# Side-chain swaps in a minibinder against a RES domain-containing protein

The target was a RES domain-containing protein from the Cyanobacteriota/Melainabacteria group.

Target sequence: MLVYRICGARNSALDGEGSRLYGGRWNAPGRPAVYTSTHLSLAALEYLVHVDFDNLPVDLVWLKIEVPDAASIETFPGLKAPNERDAEAFGDDWLASERSLCLNVPSAVLSVERNVILNPIHSEMPNVSTLETNVFEFDDRLFKR

Starting binder sequence: MEEYIEEMRGYLKELKSESKKFERYAKSTLKKIKKASGGDKEELIEDLIFKTKKFPKMVGAVVEAMIKLLEEFKKENQ

Folding the sequences together gives this model.
């Protein structure tokens, strides 16, 4: 299965360091998690909703990531993302248990699509590989009026 | 040497940015709480408590990374 991630060029490792420091919807700070999307366009939307317009991102790349078809996957039950408190509690428990490599979750930004969270400390993580790393630029019109 | 200094400056910049984000969020949320009633008010308060608890965890993680960086710098300068 192919998943996609947008990040700064200097932060392209699949180690979850950014989310370990700053947290994410599905993990508290202190636990590494790798956030990916099932589509590159969804990854772009996910990034865009958190952009600081006073500090526009530079040196972005997008990653094409291969997760083996045999990889363990848990699907979060439900069509919509839960509130942030419940998402964090669920994700922290999932990360700590190491019960699967992947957690397939609803996108809070675009509920008809899914994000895939990878547990970087899971025993299957070495089977995940970055196939491509490419420069990513947002169209400047996204930042106008 | 310059690499360590630049990386430390990065952590300091991120802490400042995250503190500003939290401040903006907290001020906006307190304003909404003043206008809200019933269950909506209770949800806003619960969210503020959650975000307030999350903030020190983030600061702790970043400070731990900074300490680790300083310890490596110390080793290389002995």
């Amino acid at each position: 299965m192919l998943v996609y991630r947008i990040c700064g060029a200097r932060n392209s490792a699949l180690d979850g360091e950014g989310s370990r420091l700053y947290g994410g919807r599905w993990n508290a700070p202190g636990r590494p998690a790798v956030y990916t999307s099932t589509h590159l366009s969804l990854a772009a939307l996910e990034y865009l909703v958190h952009v600081d317009f006073d500090n526009l991102p530079v040196d972005l790349v997008w990653l094409k990531i291969e997760v083996p078809d045999a990889a363990s996957i848990e699907t979060f039950p439900g069509l919509k993302a839960p509130n942030e408190r419940d998402a964090e509690a669920f994700g922290d428990d999932w990360l700590a248990s190491e019960r699967s490599l992947c957690l397939n979750v609803p996108s809070a930004v675009l509920s008809v699509e899914r994000n895939v969270i990878l547990n970087p400390i899971h025993s299957e993580m070495p089977n995940v590989s970055t196939l491509e790393t490419n420069v990513f630029e947002f169209d400047d019109r996204l930042f106008k009026r | 040497m310059e690499e360590y200094i630049e990386e430390m400056r990065g952590y300091l910049k991120e802490l400042k940015s995250e503190s500003k984000k939290f401040e903006r969020y907290a001020k906006s949320t307190l304003k909404k709480i003043k206008k809200a009633s019933g269950g909506d008010k209770e949800e806003l308060i619960e969210d503020l408590i959650f975000k307030t608890k999350k903030f020190p965890k983030m600061v702790g993680a970043v400070v731990e990374a900074m300490i680790k960086l300083l310890e490596e710098f110390k080793k290389e300068n002995q």

None of these binders was made or assayed, and every structure and effect on binding is a prediction.

## The first helix and the target's Asp52 loop

The first design combined p.Lys13Arg, p.Glu14Arg and p.Lys20Arg in the binder's first helix. Glu14 had rested against target Tyr22, while neither lysine had a stable partner. Together the swaps were predicted to improve binding over the starting binder, and all three were carried forward.

Binder Arg20 formed salt bridges with target Asp52 and Asp54, Arg14 stayed against target Tyr22, and Arg13 grazed target Asn55. Binder Ser17 and Lys21 gained hydrogen bonds to target Asp52 and the His50 backbone, respectively. Binder Asp47 also paired with target Arg85, while Glu18 drew back from target Tyr22. Arginine's long reach and broad charged group plausibly suited the acidic loop, although no single swap could be credited.

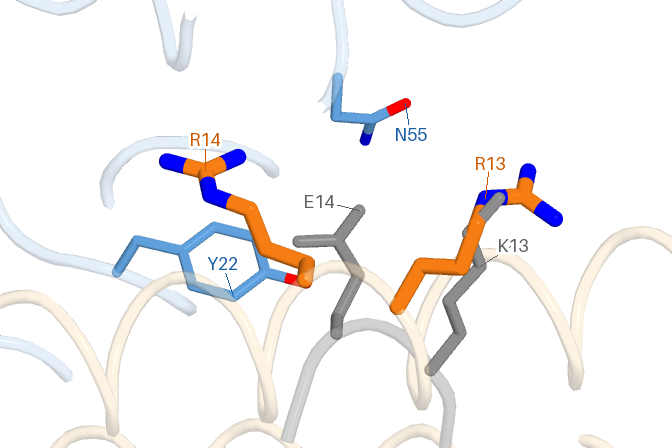
The swaps p.Glu14Arg and p.Lys13Arg beside target Tyr22 and Asn55, with old side chains in gray, new ones in orange and target residues in blue. Only one of the repeated predictions is pictured each time, with dashes for its possible hydrogen bonds; the description keeps to bonds found in a majority of the models.

## The surface around target Leu21 and Pro29

The next design added p.Ala61Leu in the second helix, where alanine had lain against target Leu21. This swap was predicted to improve binding, giving a new best design so far. Leu61 reached both Leu21 and Pro29 of the target, and binder Lys57 gained a hydrogen bond to the Pro29 backbone. The larger nonpolar side chain probably covered this hydrophobic patch more fully. That apparently outweighed looser packing of binder Tyr11 and Val62 against target Leu21, and the loss of a hydrogen bond from binder Lys54 to the backbone of target Gly24.

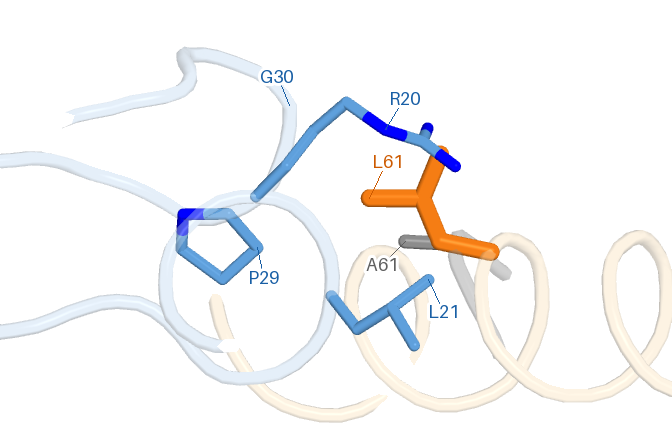
The swap p.Ala61Leu among target Arg20, Leu21, Pro29 and Gly30.

On that background, p.Asp40Glu, p.Lys57Arg and p.Leu61Asp were made in the second helix. Asp40 had no lasting contact, Lys57 met target Pro29, and Leu61 spanned target Leu21 and Pro29. The combination was predicted to impair binding severely and was dropped. Glu40 remained unengaged, and Arg57 kept the lysine's contacts. Asp61 still touched target Leu21 and bonded to the Gly30 backbone, but lost Pro29. The likeliest cost was stripping water from a carboxylate to set it against a nonpolar surface.

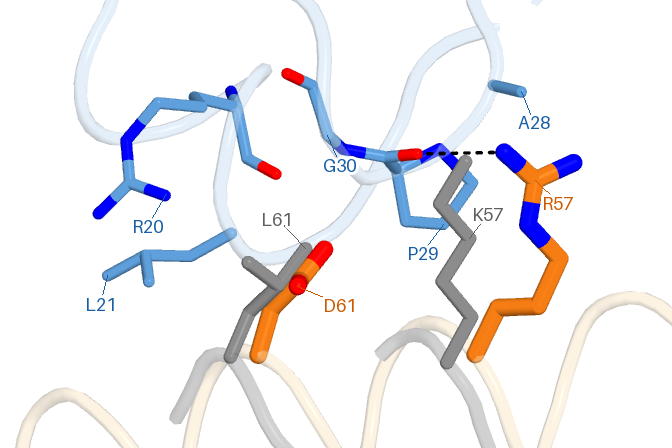
The swaps p.Leu61Asp and p.Lys57Arg near target Leu21, Pro29 and Gly30.

## The target's Glu84 to Glu88 helix and Asn55

Another design carried p.Arg13Trp, p.Asp47Phe and p.Phe50Thr. Binder Arg13 had brushed target Asn55. In the second helix, Asp47 had paired with target Arg85 while lying near the like-charged Glu84, and Phe50 had lain across target Glu84, Arg85 and Glu88. Predicted binding was greatly impaired relative to the best design so far.

Trp13 packed against target Asn55 and hydrogen-bonded to it, but Phe47 scarcely reached target Arg85 and Thr50 held no steady contact. The salt bridge from binder Glu43 to Arg85 also disappeared. Losing both the charge pairs and a ring that covered the nonpolar stems of the target side chains probably loosened this region.

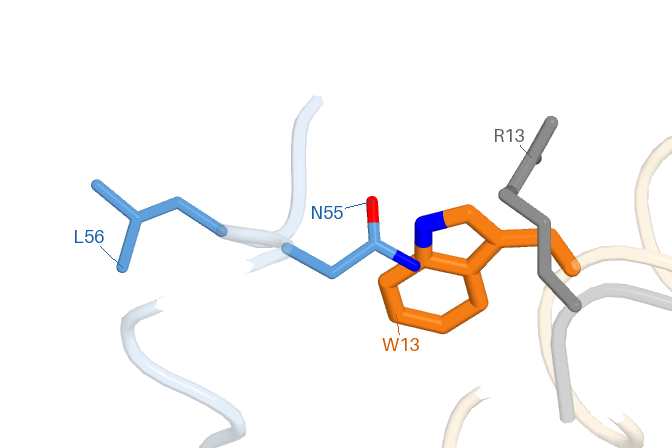
The swap p.Arg13Trp beside target Asn55 and Leu56.

## The hydrophobic patch and its flanks

The swaps p.Glu3Gln, p.Leu61Pro and p.Ala65Glu were then tried together. Glu3, early in the first helix, had lightly touched target Arg10, while Leu61 covered target Leu21 and Pro29, and Ala65, a turn further along, met Leu21. They were predicted to impair binding sharply. No reliable bound arrangement emerged, so new contacts could not be read. Proline may have strained the helix, or glutamate may have brought an unwelcome charge to target Leu21.

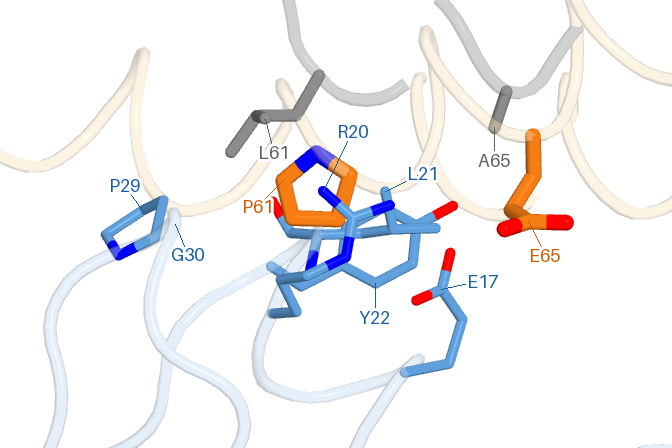
The swaps p.Leu61Pro and p.Ala65Glu, superimposed on the earlier design's pose, near target Leu21, Tyr22 and Pro29.

A further design exchanged bulky residues through p.Tyr11Leu, p.Phe50Leu and p.Leu61Trp. Tyr11 in the first helix had skimmed target Leu21 and Tyr22, Phe50 had covered the target's Glu84 to Glu88 helix, and Leu61 had bridged target Leu21 and Pro29. A large impairment of binding was predicted, and the binder could not be placed with confidence. All three new side chains were hydrophobic, which suggested that size and shape mattered too, though the swap responsible remained unknown.

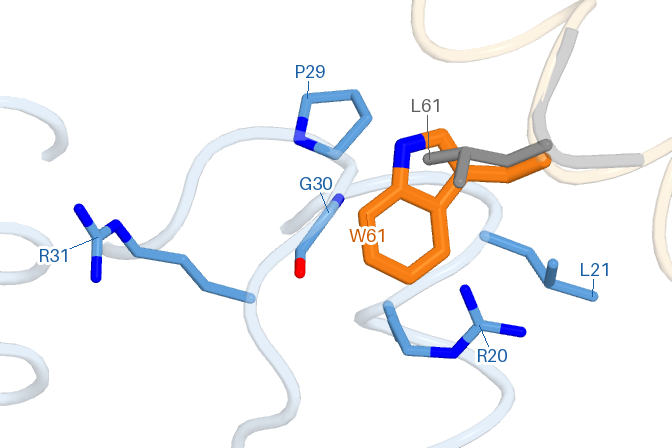
The swap p.Leu61Trp, overlaid on the earlier design's pose, with target Leu21, Pro29 and Arg31.

Next came p.Lys54Ala, p.Lys57Tyr and p.Ala65Asp along the second helix. Both lysines had leaned on target Pro29, with Lys54 also forming a salt bridge to target Glu88 and Lys57 bonding to the Pro29 backbone. Ala65 had adjoined target Leu21. This set was predicted to impair binding heavily, leaving the complex too uncertain to interpret. Removal of the lysine contacts and a new charge beside target Leu21 were both possible causes.

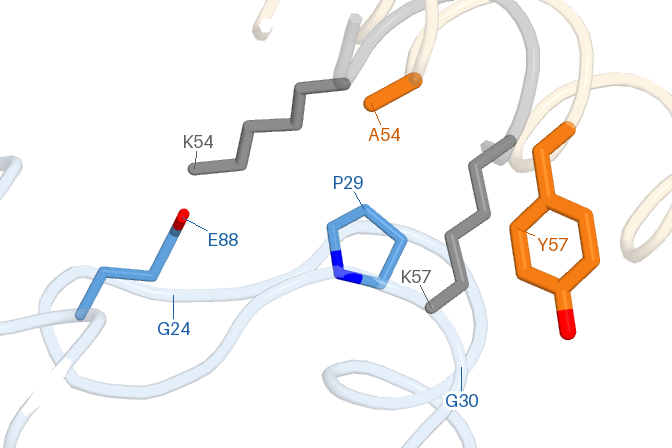
The swaps p.Lys57Tyr and p.Lys54Ala with target Gly24, Pro29, Gly30 and Glu88.

The single swap p.Met58Leu altered a second-helix residue that had nestled against target Tyr22 and Pro29. It was predicted to impair binding greatly. Leu58 retained target Tyr22 but no longer reached Pro29, and new packing of binder Glu6 against target Arg10 did not compensate. Methionine's longer, flexible, unbranched chain probably spanned the two rings in a way that leucine could not, despite their similar hydrophobicity.

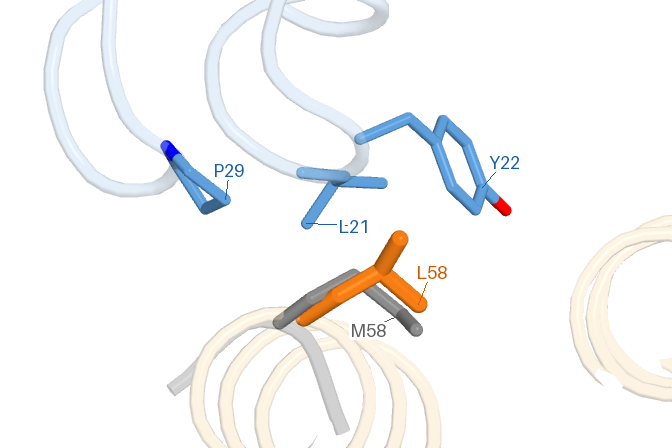
The swap p.Met58Leu beside target Leu21, Tyr22 and Pro29.

## Charged positions and their nonpolar neighbours

Near the binder's C terminus, p.Lys75Arg replaced a lysine with no persistent target contact. Predicted binding was essentially unchanged, and the swap was not kept. Arg75 found no partner either, consistent with a charge-preserving change away from the interface.

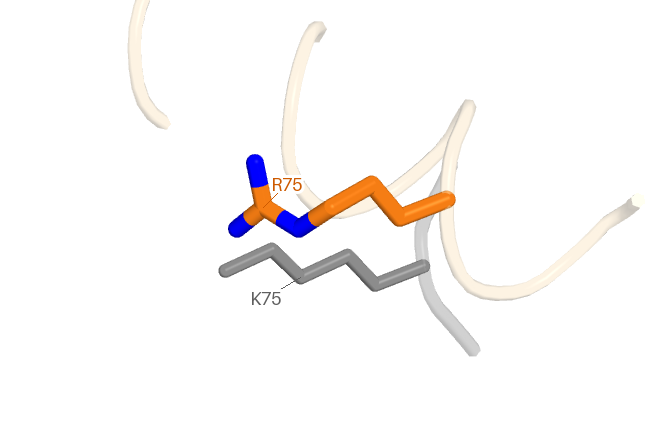
The swap p.Lys75Arg, with no target residue near enough to be drawn.

The following design introduced p.Glu6Asn, p.Glu18Asp and p.Lys57Glu. The two first-helix glutamates had made glancing contacts with target Arg10 and Tyr22, respectively, and Lys57 had both packed against and bonded to target Pro29. These swaps were predicted to impair binding. Asn6 lost its contact, Asp18 still grazed target Tyr22, and Glu57 stayed against target Pro29 without the hydrogen bond, although binder Lys54 regained its bond to target Gly24. A carboxylate near the loop's backbone carbonyls may have been unfavourable, but its effect was not isolated.

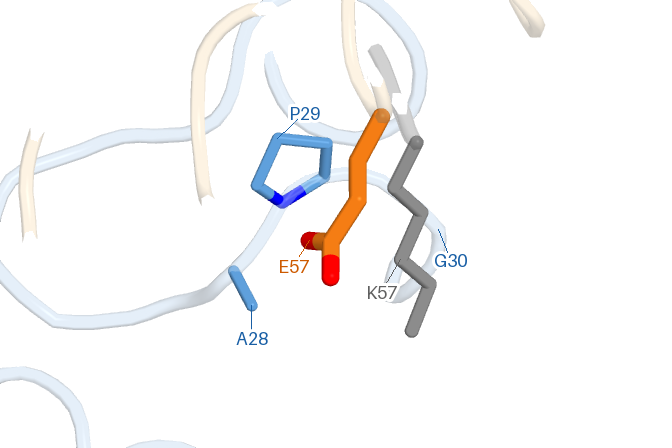
The swap p.Lys57Glu near target Ala28, Pro29 and Gly30.

With p.Phe50Asp, p.Lys54Glu and p.Leu61Val, one face of the second helix was changed. Phe50 and Lys54 had both met target Glu88, with Phe50 extending to Glu84 and Arg85 and Lys54 to Pro29, while Leu61 had covered the hydrophobic patch. Binding was predicted to be strongly impaired, and no dependable pose was found. The new carboxylates may have repelled target Glu84 and Glu88, and the shorter valine may have covered less of the patch.

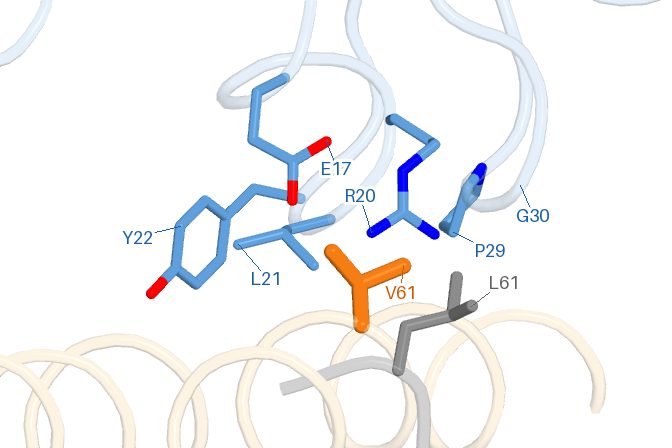
The swap p.Leu61Val, placed on the earlier design's pose, near target Leu21, Tyr22 and Pro29.

Another combination was p.Glu6Arg, p.Lys54Ile and p.Leu61Trp. Glu6 had just reached target Arg10, Lys54 had engaged target Pro29 and Glu88, and Leu61 had sat on target Leu21 and Pro29. The design was predicted to impair binding severely, and its position on the target was unresolved. Both designs containing Trp61 had now behaved this way, hinting that the ring was too bulky, although each carried other swaps.

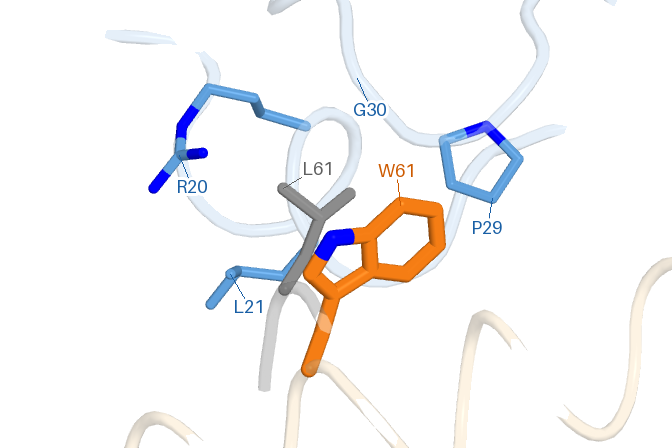
The swap p.Leu61Trp among target Arg20, Leu21, Pro29 and Gly30.

## The salt bridges to target Glu84 and Glu88

The swap p.Lys51Gln replaced a second-helix lysine that had formed a salt bridge with target Glu84. It was predicted to leave binding about the same and was not retained. Gln51 hydrogen-bonded to that glutamate, and binder Asp47 no longer lay close to its like charge. A neutral polar partner therefore seemed sufficient.

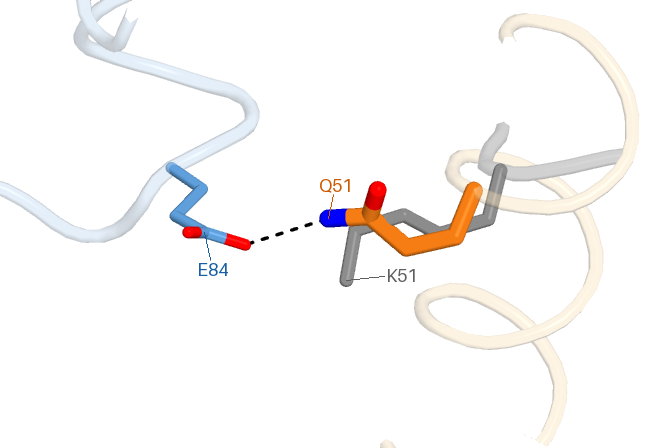
The swap p.Lys51Gln beside target Glu84.

In the same region, p.Glu46Met, p.Lys51Arg and p.Lys54Leu were combined. Glu46 had brushed target Arg85, Lys51 had paired with target Glu84, and Lys54 had paired with target Glu88 while resting on Pro29. Little change in binding was predicted, so the best design so far stood. Met46 remained marginal, Arg51 preserved the salt bridge, and Leu54 only skimmed target Ala28, Pro29 and Glu88. The bridge to Glu88 thus appeared dispensable, at least alongside these other swaps.

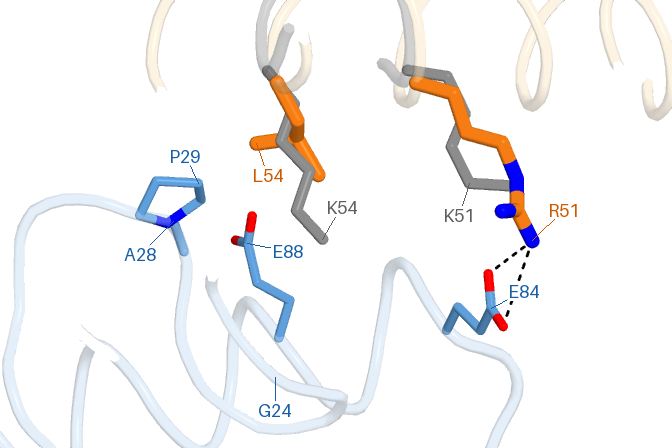
The swaps p.Lys54Leu and p.Lys51Arg with target Pro29, Glu84 and Glu88.

## The helical framework and the target's Pro29 loop

The swaps p.Tyr25Phe in the first helix and p.Lys41Arg and p.Gly60Pro in the second changed residues that had no regular contact with the target. Jointly they were predicted to improve binding, and this became the best design so far.

None of the new side chains engaged the target. Elsewhere, binder Glu3 gained a backbone hydrogen bond with target Arg10, Tyr11 settled against target Leu21, and Lys54 bonded to the backbone of target Gly24. Binder Asp47 moved clear of target Glu84, while Lys57 lost its bond to target Pro29. A small shift in helix shape or packing was possible, but the contacts did not directly explain the gain.

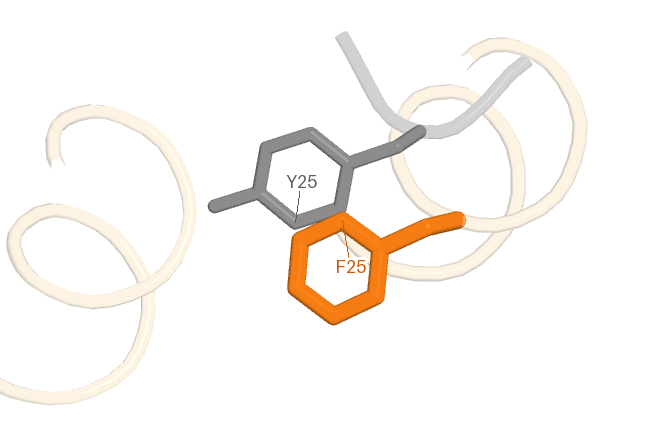
The swap p.Tyr25Phe, with no target residue within drawing distance.

On this new background, p.Leu61Pro was made alone, replacing the leucine that spanned target Leu21 and Pro29. It was predicted to impair binding and was set aside. Pro61 reached only Leu21. Binder Ala65 lost its packing on that target residue and Glu3 its bond to target Arg10, although Val62 gained contact with target Leu21 and Ser17 with target Asp52. Reduced coverage of the patch was a likely cause, perhaps compounded by consecutive prolines in a helix.

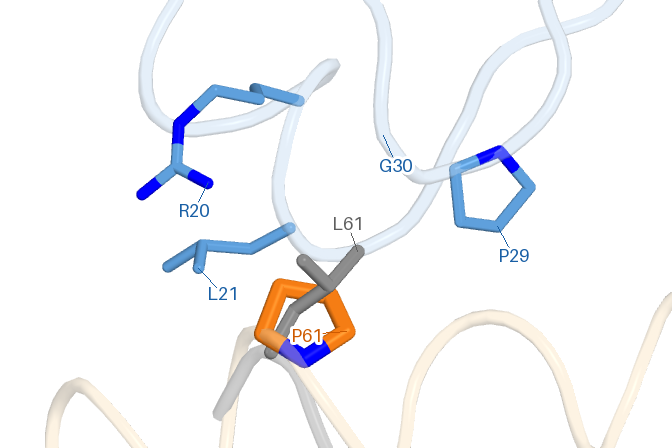
The swap p.Leu61Pro near target Arg20, Leu21, Pro29 and Gly30.

The swap p.Lys57Arg was also tried alone, where lysine lay against target Pro29. It was predicted neither to improve nor to impair binding appreciably, and lysine was kept. Arg57 maintained the packing and bonded to the Pro29 backbone, while binder Glu3 lost its bond to target Arg10. Either long, basic side chain seemed to serve, which further implicated Asp61 in the earlier design that contained Arg57.

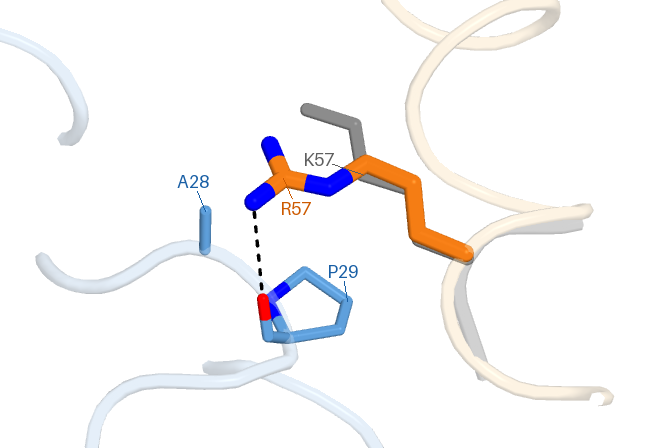
The swap p.Lys57Arg beside target Ala28 and Pro29.

## The interface as a whole

The best design overall carried p.Lys13Arg, p.Glu14Arg, p.Lys20Arg, p.Tyr25Phe, p.Lys41Arg, p.Gly60Pro and p.Ala61Leu. Together these were predicted to improve binding greatly over the starting binder, and the interface was modelled with confidence.

Its sequence was: MEEYIEEMRGYLRRLKSESRKFERFAKSTLKKIKKASGGDREELIEDLIFKTKKFPKMVPLVVEAMIKLLEEFKKENQ

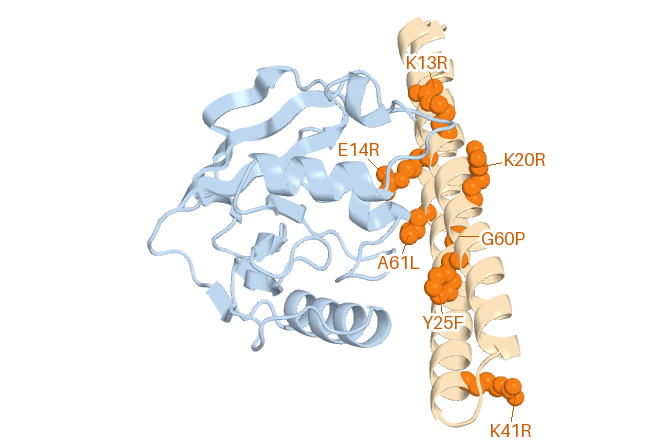
The whole final complex, with the target in pale blue, the binder in pale orange and side chains that differ from the start as orange spheres.

The predictions favoured a binder that covered target Leu21, Tyr22 and Pro29 with closely fitting nonpolar side chains. The clearest evidence was for methionine at binder position 58 and leucine at 61, which were surrounded by Tyr11, Val62 and a small Ala65. Combined swaps gave less direct support for binder Phe50 against the target's Glu84 to Glu88 helix, acidic residues at 43 and 47 facing target Arg85, and arginine at 20 facing target Asp52. Binder position 57 accepted lysine or arginine, and 51 accepted a basic or neutral hydrogen-bond donor.

The predictions disfavoured leucine at 58 and proline at 61, both of which gave up target Pro29. More tentatively, they argued against aspartate or tryptophan at 61, acidic residues at 54, 57 or 65, and removal of the aromatic ring at 50.